# Fitting a helical minibinder to lysophospholipase L1

How do you cover a surface that is greasy in one place and charged right beside it? That is the problem at our site on lysophospholipase L1 from Dethiosulfatibacter aminovorans DSM 17477, where aromatic rings sit among polar, acidic and basic groups. Everything we discuss, structures and outcomes alike, comes from a predictive model, and real binding may differ.

Here is the target: MKIVCLGDSLTECVGVDVRNTWPYMMTQNTNYKYDVINKGIRSDTTFGMLGRLHEDVLSENPNCVILCGGLNDCWFDTPANIIVSNIYAIVKRLEFNGIKTIIGIPPMAFDKDRLGDEFPYKPLGGWEKLDNLVSLYRETLIAICEEYEFSYFDMQEIFNNHSGNLEDLIGEDMIHPNEEGNRCLSEIVYEELMKIYKYNKKRAF

And here is our starting 74-residue minibinder: MTDEERFFLEFVMRQFFQAMRAFARLEEEFGGEGSEFFERYRDAHKPLMERYLELLKDSEFYEALKRRYDRIFN

Structure prediction before any mutation:
């Protein structure tokens, strides 16, 4: 079975060694029975993911794609409905090609208080608008996943359930998951994958 | 122009090109007769593409960007 992880810096797993990335740890969880290919690109948006879908994903002929994106779209003040429509378009292209999708709902990764006023980069619409937009995007994407019965996992919920202190799971940059954050993600994503595998005896998802 | 402004405009230009590429691919796959999905997708994205063009109006590449926009939306 071949799995492609499509996403941004949360999928590339900026700030940790490749062996401590949640996609790599999923390979270990399957005892190397599944081939997991990481196609995360830092700073990428859902337009970028959609635009490279053929070269980076369809060309690999995967059984399943784990898709997580939208935070960088929010940083640049992209309306939530546009981001969700890009995610939906990616899912429809994958379904058209017989490929199963699991959607990762990104966390509330941008916290002004933790990043501070001296953080060198400012969100395009300002910090308050960014916080509201990420929240709206997350809520909208979850609602769409539930309405259309898309398989999904919520990274923020995973972190909240794993530890009472988010700083145990986030690296020194106060944005990206550390090794422990990646480990807890890998465990839950593996569980979602096993639900699909156990209920579908044909090798296509 | 500051380094931050340059970084931002380069990001916007990259997003514009990636979006136009995505539109072309979606049109190819879903733009056939009765393809409501592509038309709704394109129409929903038009305001954002116009915002990007406005941000890039002083770019030496503006006329090329506008021609790509017009091919999709006009």
């Amino acid at each position: 079975m071949k799995i492609v992880c499509l996403g941004d810096s949360l999928t590339e797993c900026v700030g940790v060694d490749v062996r401590n990335t949640w996609p790599y740890m999923m390979t270990q969880n399957t005892n190397y029975k599944y081939d997991v290919i990481n196609k995360g690109i830092r700073s990428d948006t859902t337009f970028g993911m959609l635009g490279r879908l053929h070269e980076d994903v369809l060309s690999e002929n995967p059984n399943c794609v784990i898709l997580c994106g939208g935070l960088n779209d929010c940083w640049f003040d992209t309306p939530a409905n546009i981001i969700v429509s890009n995610i939906y378009a990616i899912v429809k292209r994958l379904e058209f090609n017989g490929i199963k999708t699991i959607i990762g709902i990104p966390p509330m990764a941008f916290d002004k208080d933790r990043l501070g006023d001296e953080f060198p980069y400012k969100p395009l619409g300002g910090w308050e608008k960014l916080d509201n937009l990420v929240s709206l995007y997350r809520e909208t994407l979850i609602a769409i996943c539930e309405e259309y019965e898309f398989s999904y996992f919520d990274m923020q919920e995973i972190f909240n359930n794993h530890s009472g202190n988010l700083e145990d799971l986030i690296g020194e940059d106060m944005i990206h998951p550390n090794e422990e954050g990646n480990r807890c993600l890998s465990e839950i994503v593996y569980e979602e994958l096993m639900k699909i595998y156990k209920y579908n005896k044909k090798r296509a998802f | 122009m500051t380094d931050e402004e340059r970084f931002f405009l380069e990001f916007v230009m990259r997003q514009f090109f990636q979006a136009m590429r995505a539109f072309a691919r979606l049109e190819e796959e879903f733009g056939g007769e009765g393809s409501e999905f592509f038309e709704r997708y394109r129409d929903a994205h038009k305001p954002l593409m116009e915002r990007y063009l406005e941000l890039l109006k002083d770019s030496e590449f503006y006329e090329a960007l506008k021609r790509r926009y017009d091919r999709i939306f006009n």

The binder's first helix runs from target Phe76, past Phe47, to Arg93. Its second lies along target Ile82, Asn86 and Ala89. We compare each mutant with the parent sequence, meaning the best design up to that point.

## Glutamine 15 to tyrosine, glutamate 29 to glutamine

We begin on the first helix with glutamine 15 to tyrosine and glutamate 29 to glutamine, which together are predicted to weaken binding. In the parent, Gln15 hydrogen-bonds to target Thr45, and Glu29 forms a salt bridge with target Arg93. The mutant cannot be placed reliably, and either substitution could be responsible.

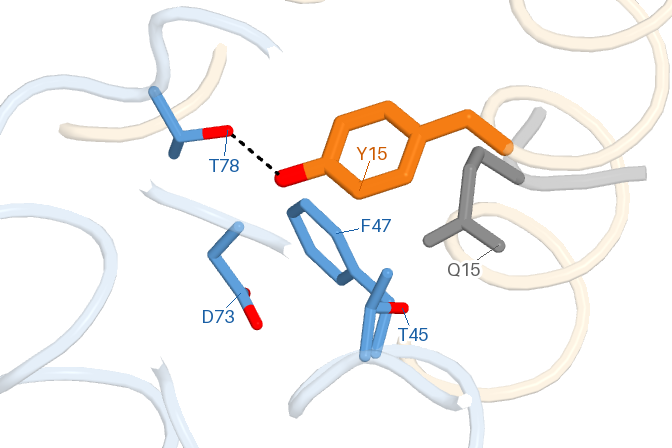
Glutamine 15 to tyrosine, with the old side chain gray, the new one orange, and target Thr45, Phe47, Asp73 and Thr78 blue. Dashes in these pictures mark polar contacts in a single prediction; the text follows the consensus of the predictions, so the two can differ.

## Arginine 21 to methionine, arginine 25 to tyrosine

With arginine 21 to methionine and arginine 25 to tyrosine, the modelled interaction gets weaker. Both first-helix arginines pair with target Glu55, and Arg21 also hydrogen-bonds to the backbone of target Gly51. Neutral replacements cannot keep those salt bridges, which may be why no convincing pose emerges.

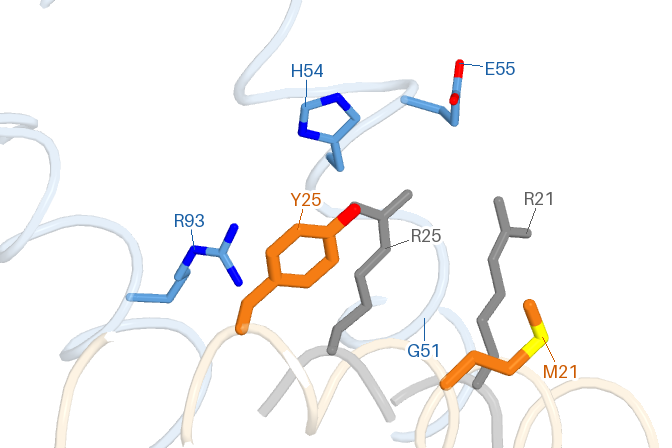
Arginine 21 to methionine and arginine 25 to tyrosine, with target Gly51, His54, Glu55 and Arg93.

## Tyrosine 41 to leucine

On the second helix, tyrosine 41 to leucine is inferior by the score. Tyr41 lies against target Ser85, Asn86 and Ala89 and hydrogen-bonds to that asparagine. With leucine, the binder's placement becomes uncertain, perhaps because a shorter, branched side chain cannot cover what the ring does.

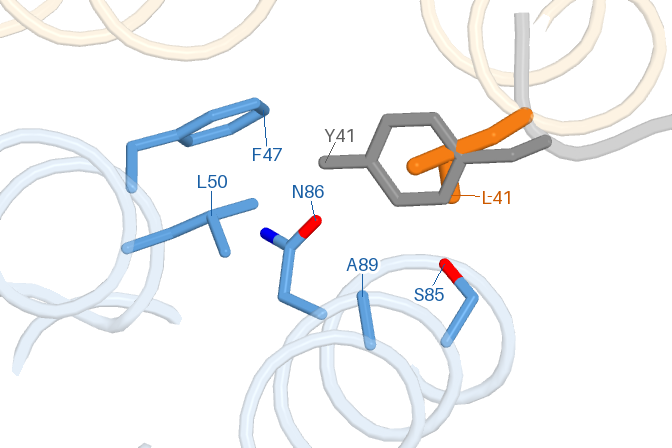
Tyrosine 41 to leucine, with target Phe47, Leu50, Ser85, Asn86 and Ala89.

## Tyrosine 41 to phenylalanine, methionine 49 to phenylalanine

Combine tyrosine 41 to phenylalanine with methionine 49 to phenylalanine, and the modelled interface deteriorates. Phe41 touches target Leu50, Asn86 and Ala89 without the hydrogen bond, while position 49 stays on target Phe47. The whole binder shifts, and its Phe11 leaves target Thr45 and Phe76. We cannot separate the two substitutions here, and the starting design remains the parent.

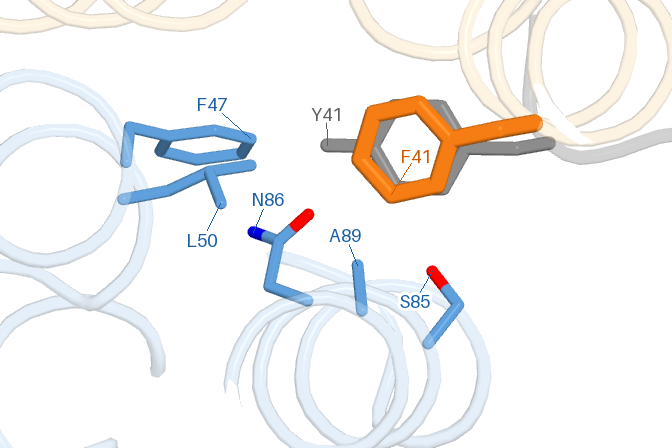
Tyrosine 41 to phenylalanine, with target Phe47, Leu50, Ser85, Asn86 and Ala89.

## Arginine 25 to glutamate

The mutant carrying arginine 25 to glutamate is far more likely to bind, by the model. Arg25 rests on target His54 and pairs with target Glu55, whereas Glu25 forms a salt bridge with target Arg93. Binder Phe37 also gains contact with target Lys92. Position 25 can evidently reach either charge, and an acid beside the target's arginine seems the better match. This becomes the parent sequence.

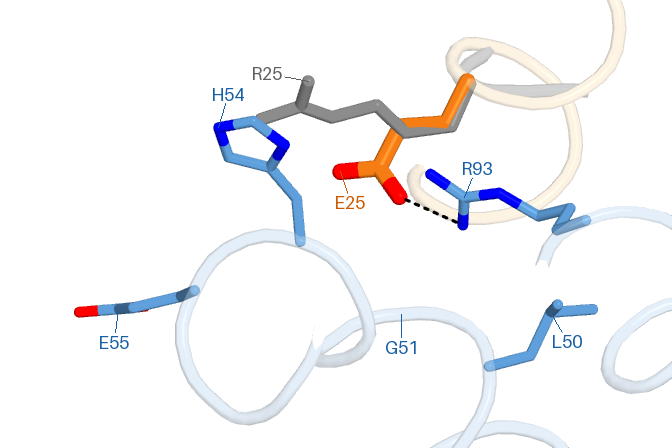
Arginine 25 to glutamate, with target His54, Glu55 and Arg93.

## Phenylalanine 37 to tryptophan

Phenylalanine 37 to tryptophan, on the second helix, is predicted to strengthen binding. Both rings meet target Tyr88, Ala89 and Lys92, so the local contacts offer no clear explanation. Elsewhere, binder Phe23 reaches target Phe47, and binder Arg21 eases off target Gly51. We carry Trp37 forward.

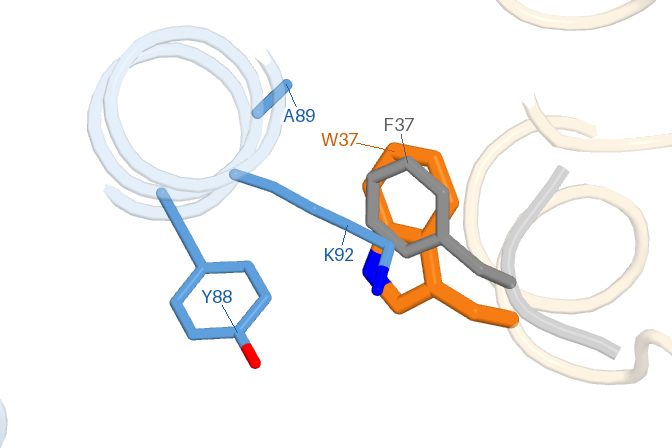
Phenylalanine 37 to tryptophan, with target Tyr88, Ala89 and Lys92.

## Histidine 45 to phenylalanine

After histidine 45 to phenylalanine, the modelled interaction gets much weaker. His45, on the second helix, sits against target Phe47 and Ile82 while hydrogen-bonding to target Ser85 and Asn86. The mutant has no dependable pose. Phenylalanine supplies a ring without nitrogens, so the polar part of histidine probably matters here.

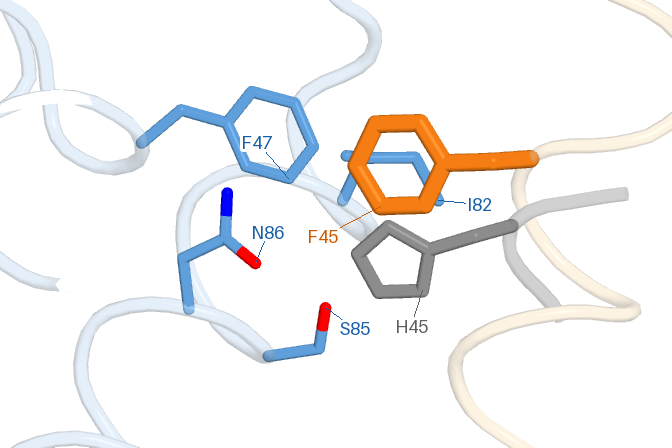
Histidine 45 to phenylalanine, laid onto the parent's pose, with target Phe47, Ile82, Ser85 and Asn86.

## Arginine 21 to leucine

Arginine 21 to leucine is far inferior by the score. In this parent Arg21 only grazes target Gly51, so its contacts do not explain why the model cannot settle the mutant on the target. Its earlier pairing with target Glu55 suggests that charge may play a part.

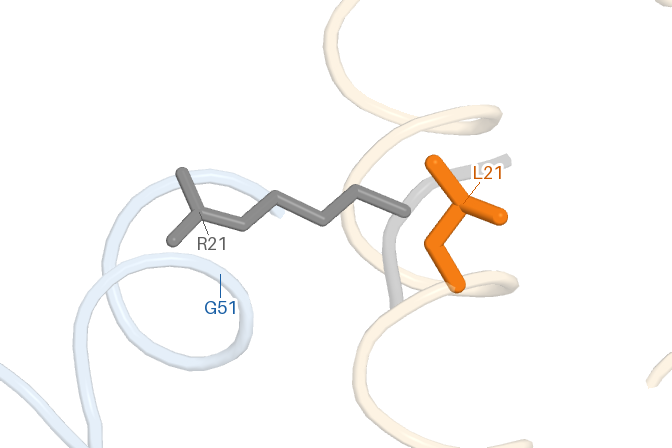
Arginine 21 to leucine, laid onto the parent's pose, with target Gly51.

## Alanine 19 to phenylalanine, alanine 44 to threonine

Now take alanine 19 to phenylalanine and alanine 44 to threonine, one on each helix: the modelled interface improves. Position 19 still meets target Phe47, with a ring in place of a methyl group. Ala44 scarcely reaches target Ile82, while Thr44 sits against both it and target Asn81.

Binder Gln18 also gains a hydrogen bond to the backbone of target Gly48, although binder Phe23 leaves target Phe47. Fuller packing is a plausible reason, but we cannot credit either substitution alone. Both enter the parent sequence.

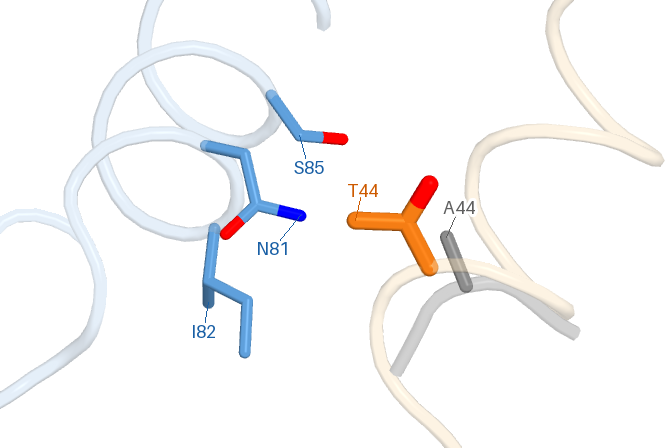
Alanine 44 to threonine, with target Asn81, Ile82 and Ser85.

## Tyrosine 41 to phenylalanine

On its own, tyrosine 41 to phenylalanine leaves predicted binding about the same. The ring keeps target Leu50, Ser85 and Ala89 but loses target Asn86, hydrogen bond included. Recall the leucine mutant: together they suggest that the ring matters more than the hydroxyl. The parent keeps Tyr41.

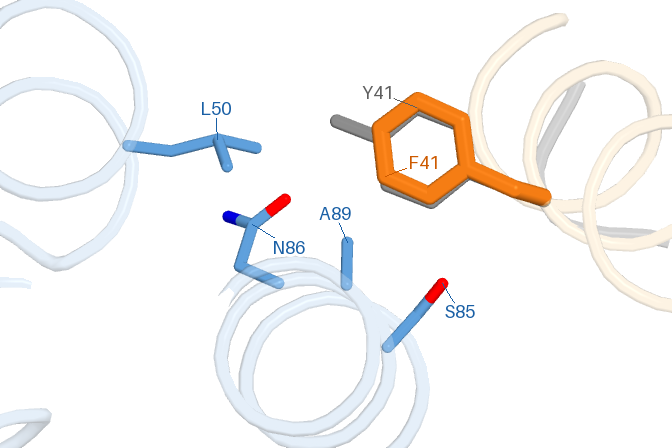
Tyrosine 41 to phenylalanine, with target Leu50, Ser85, Asn86 and Ala89.

## Phenylalanine 11 to tyrosine, alanine 22 to tryptophan

Phenylalanine 11 to tyrosine with alanine 22 to tryptophan gives a mutant much less likely to bind, by the model. Position 11 trades target Thr45 and Phe76 for target Gly48 and a hydrogen bond to target Asp44. Ala22 fits against target Leu50, but Trp22 finds no lasting partner, and the binder shifts. Tryptophan may be too bulky there, though the new hydroxyl could also redirect the first helix.

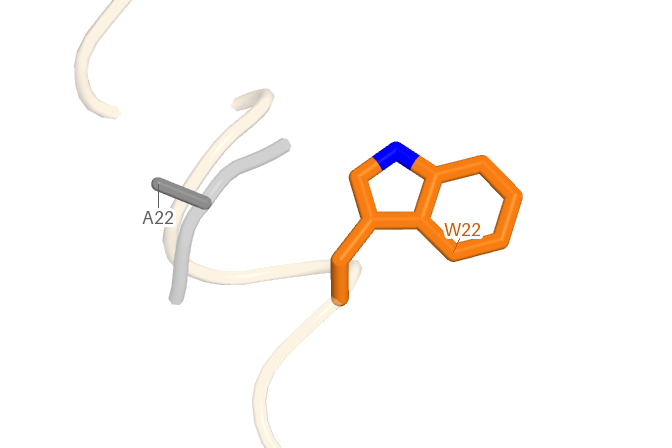
Alanine 22 to tryptophan, with the old binder laid onto the new pose and no target residue near enough to draw.

## Phenylalanine 11 to glutamine

Phenylalanine 11 to glutamine is roughly level with the parent by the score. Gln11 still touches target Phe76, but it and binder Gln15 lose target Thr45, and binder Phe8 loses target Phe76. This end of the interface appears to tolerate some loosening. We stay with Phe11.

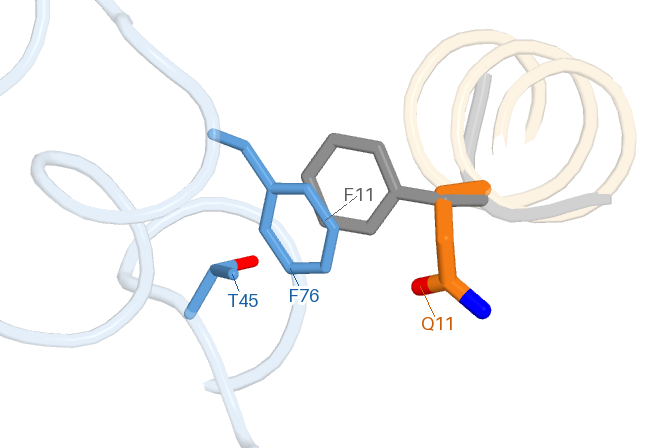
Phenylalanine 11 to glutamine, with target Thr45 and Phe76.

## Glutamate 29 to tryptophan

With glutamate 29 to tryptophan, the modelled interface deteriorates sharply. Glu29 pairs with target Arg93 and touches target Phe96. Tryptophan lies against both but cannot make the salt bridge, and binder Leu26 and Phe30 lose target Arg93 and Lys92, respectively. The likely cost is the missing charge, possibly compounded by crowding.

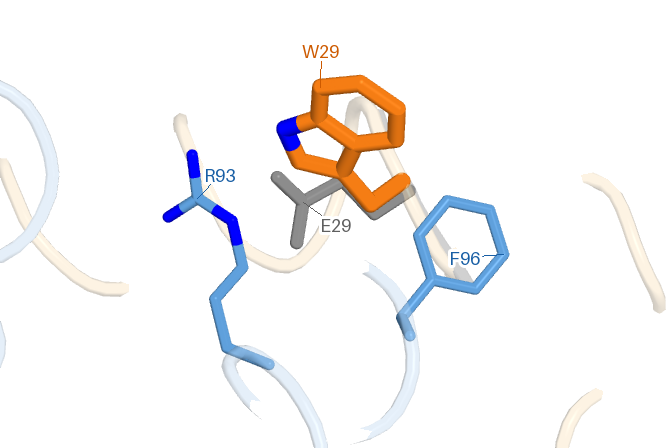
Glutamate 29 to tryptophan, with target Arg93 and Phe96.

## Phenylalanine 8 to tyrosine

Early in the first helix, phenylalanine 8 to tyrosine makes little difference to the modelled interaction. Either ring contacts target Phe76 and Leu124, so the hydroxyl seems to fit without adding anything. The parent is unchanged.

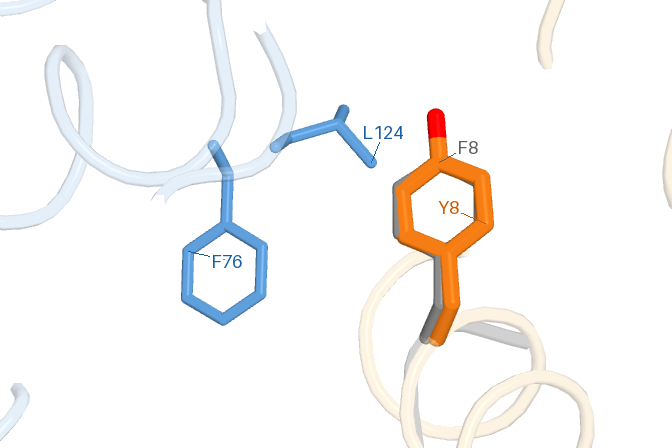
Phenylalanine 8 to tyrosine, with target Phe76 and Leu124.

## Tryptophan 37 to phenylalanine

The reversal, tryptophan 37 to phenylalanine, is about as likely to bind as the parent, by the model. Target Tyr88, Ala89 and Lys92 remain the partners. Tryptophan's earlier advantage may therefore depend on the surrounding sequence, or reflect variation between predictions. Trp37 stays.

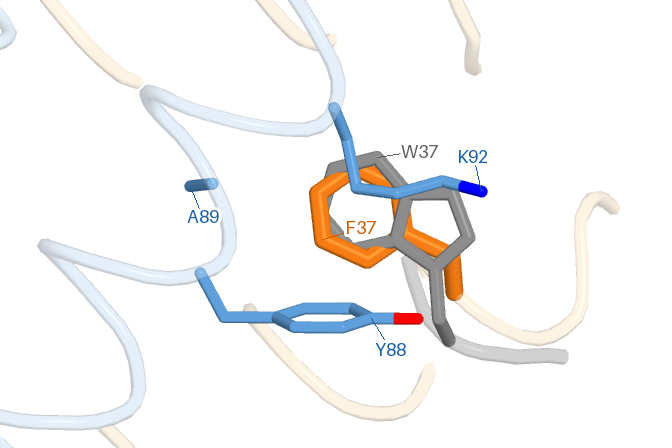
Tryptophan 37 to phenylalanine, with target Tyr88, Ala89 and Lys92.

## Phenylalanine 7 to lysine

Under phenylalanine 7 to lysine, predicted binding holds steady. Phe7 touches target Phe76, whereas lysine has no consistent partner, and binder Phe8 also slips off that ring. Again, these outlying contacts seem to contribute little. We retain Phe7.

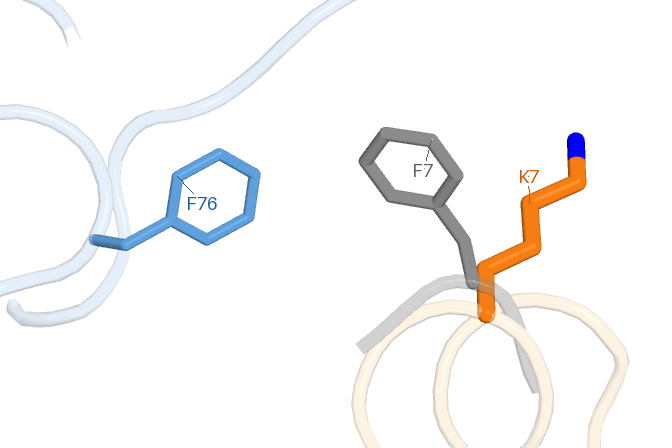
Phenylalanine 7 to lysine, with target Phe76.

## Glutamine 15 to glutamate, tyrosine 41 to alanine

Glutamine 15 to glutamate and tyrosine 41 to alanine are together predicted to weaken binding greatly. Glu15 keeps target Phe47 but loses the hydrogen bond to target Thr45. Ala41 gives up all the tyrosine's contacts, and binder Arg21 loses its salt bridge with target Glu55. Loss of the ring would fit our other mutants at position 41, but the new charge may share the blame.

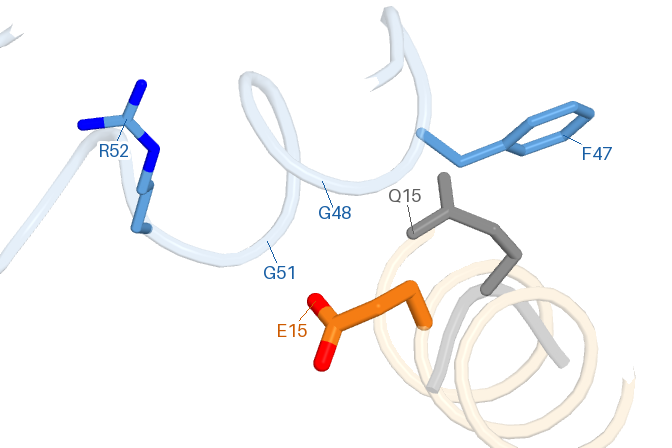
Glutamine 15 to glutamate, with the old binder laid onto the new pose, beside target Phe47, Gly48, Gly51 and Arg52.

## What this target wants from a binder

The best design carries arginine 25 to glutamate, phenylalanine 37 to tryptophan, alanine 19 to phenylalanine and alanine 44 to threonine. By the model, it is far more likely to bind than the start, and its interface is predicted with confidence.

Here is its sequence: MTDEERFFLEFVMRQFFQFMRAFAELEEEFGGEGSEWFERYRDTHKPLMERYLELLKDSEFYEALKRRYDRIFN

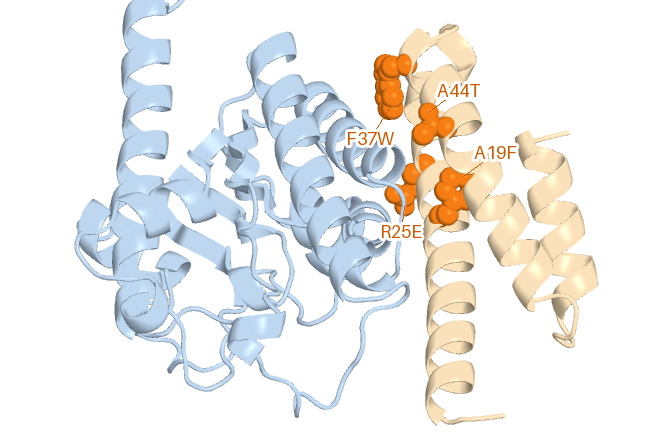
The final complex, with the target pale blue, the binder pale orange, and side chains that differ from the start as orange spheres.

The predictions favor acids at binder positions 25 and 29, both facing target Arg93, and arginine at 21, near target Gly51 and Glu55. On the second helix they favor histidine at 45, which both packs and hydrogen-bonds, and an aromatic ring at 41, with the hydroxyl optional. Either tryptophan or phenylalanine serves at 37 in the final sequence. Binder Phe19 and Thr44 are favored as a pair, against target Phe47 and Ile82. Binder positions 7, 8 and 11, around target Phe76, each tolerate the one substitution tested there alone.

The predictions argue against hydrophobic replacements for binder Arg21, Glu29 or His45, and against removing the ring at 41. Enlarging binder Ala22 or replacing Gln15 also looks risky, although we see those substitutions only in pairs. Overall, the model prefers a binder that covers the target's greasy centre while giving the neighbouring charged and polar groups suitable partners.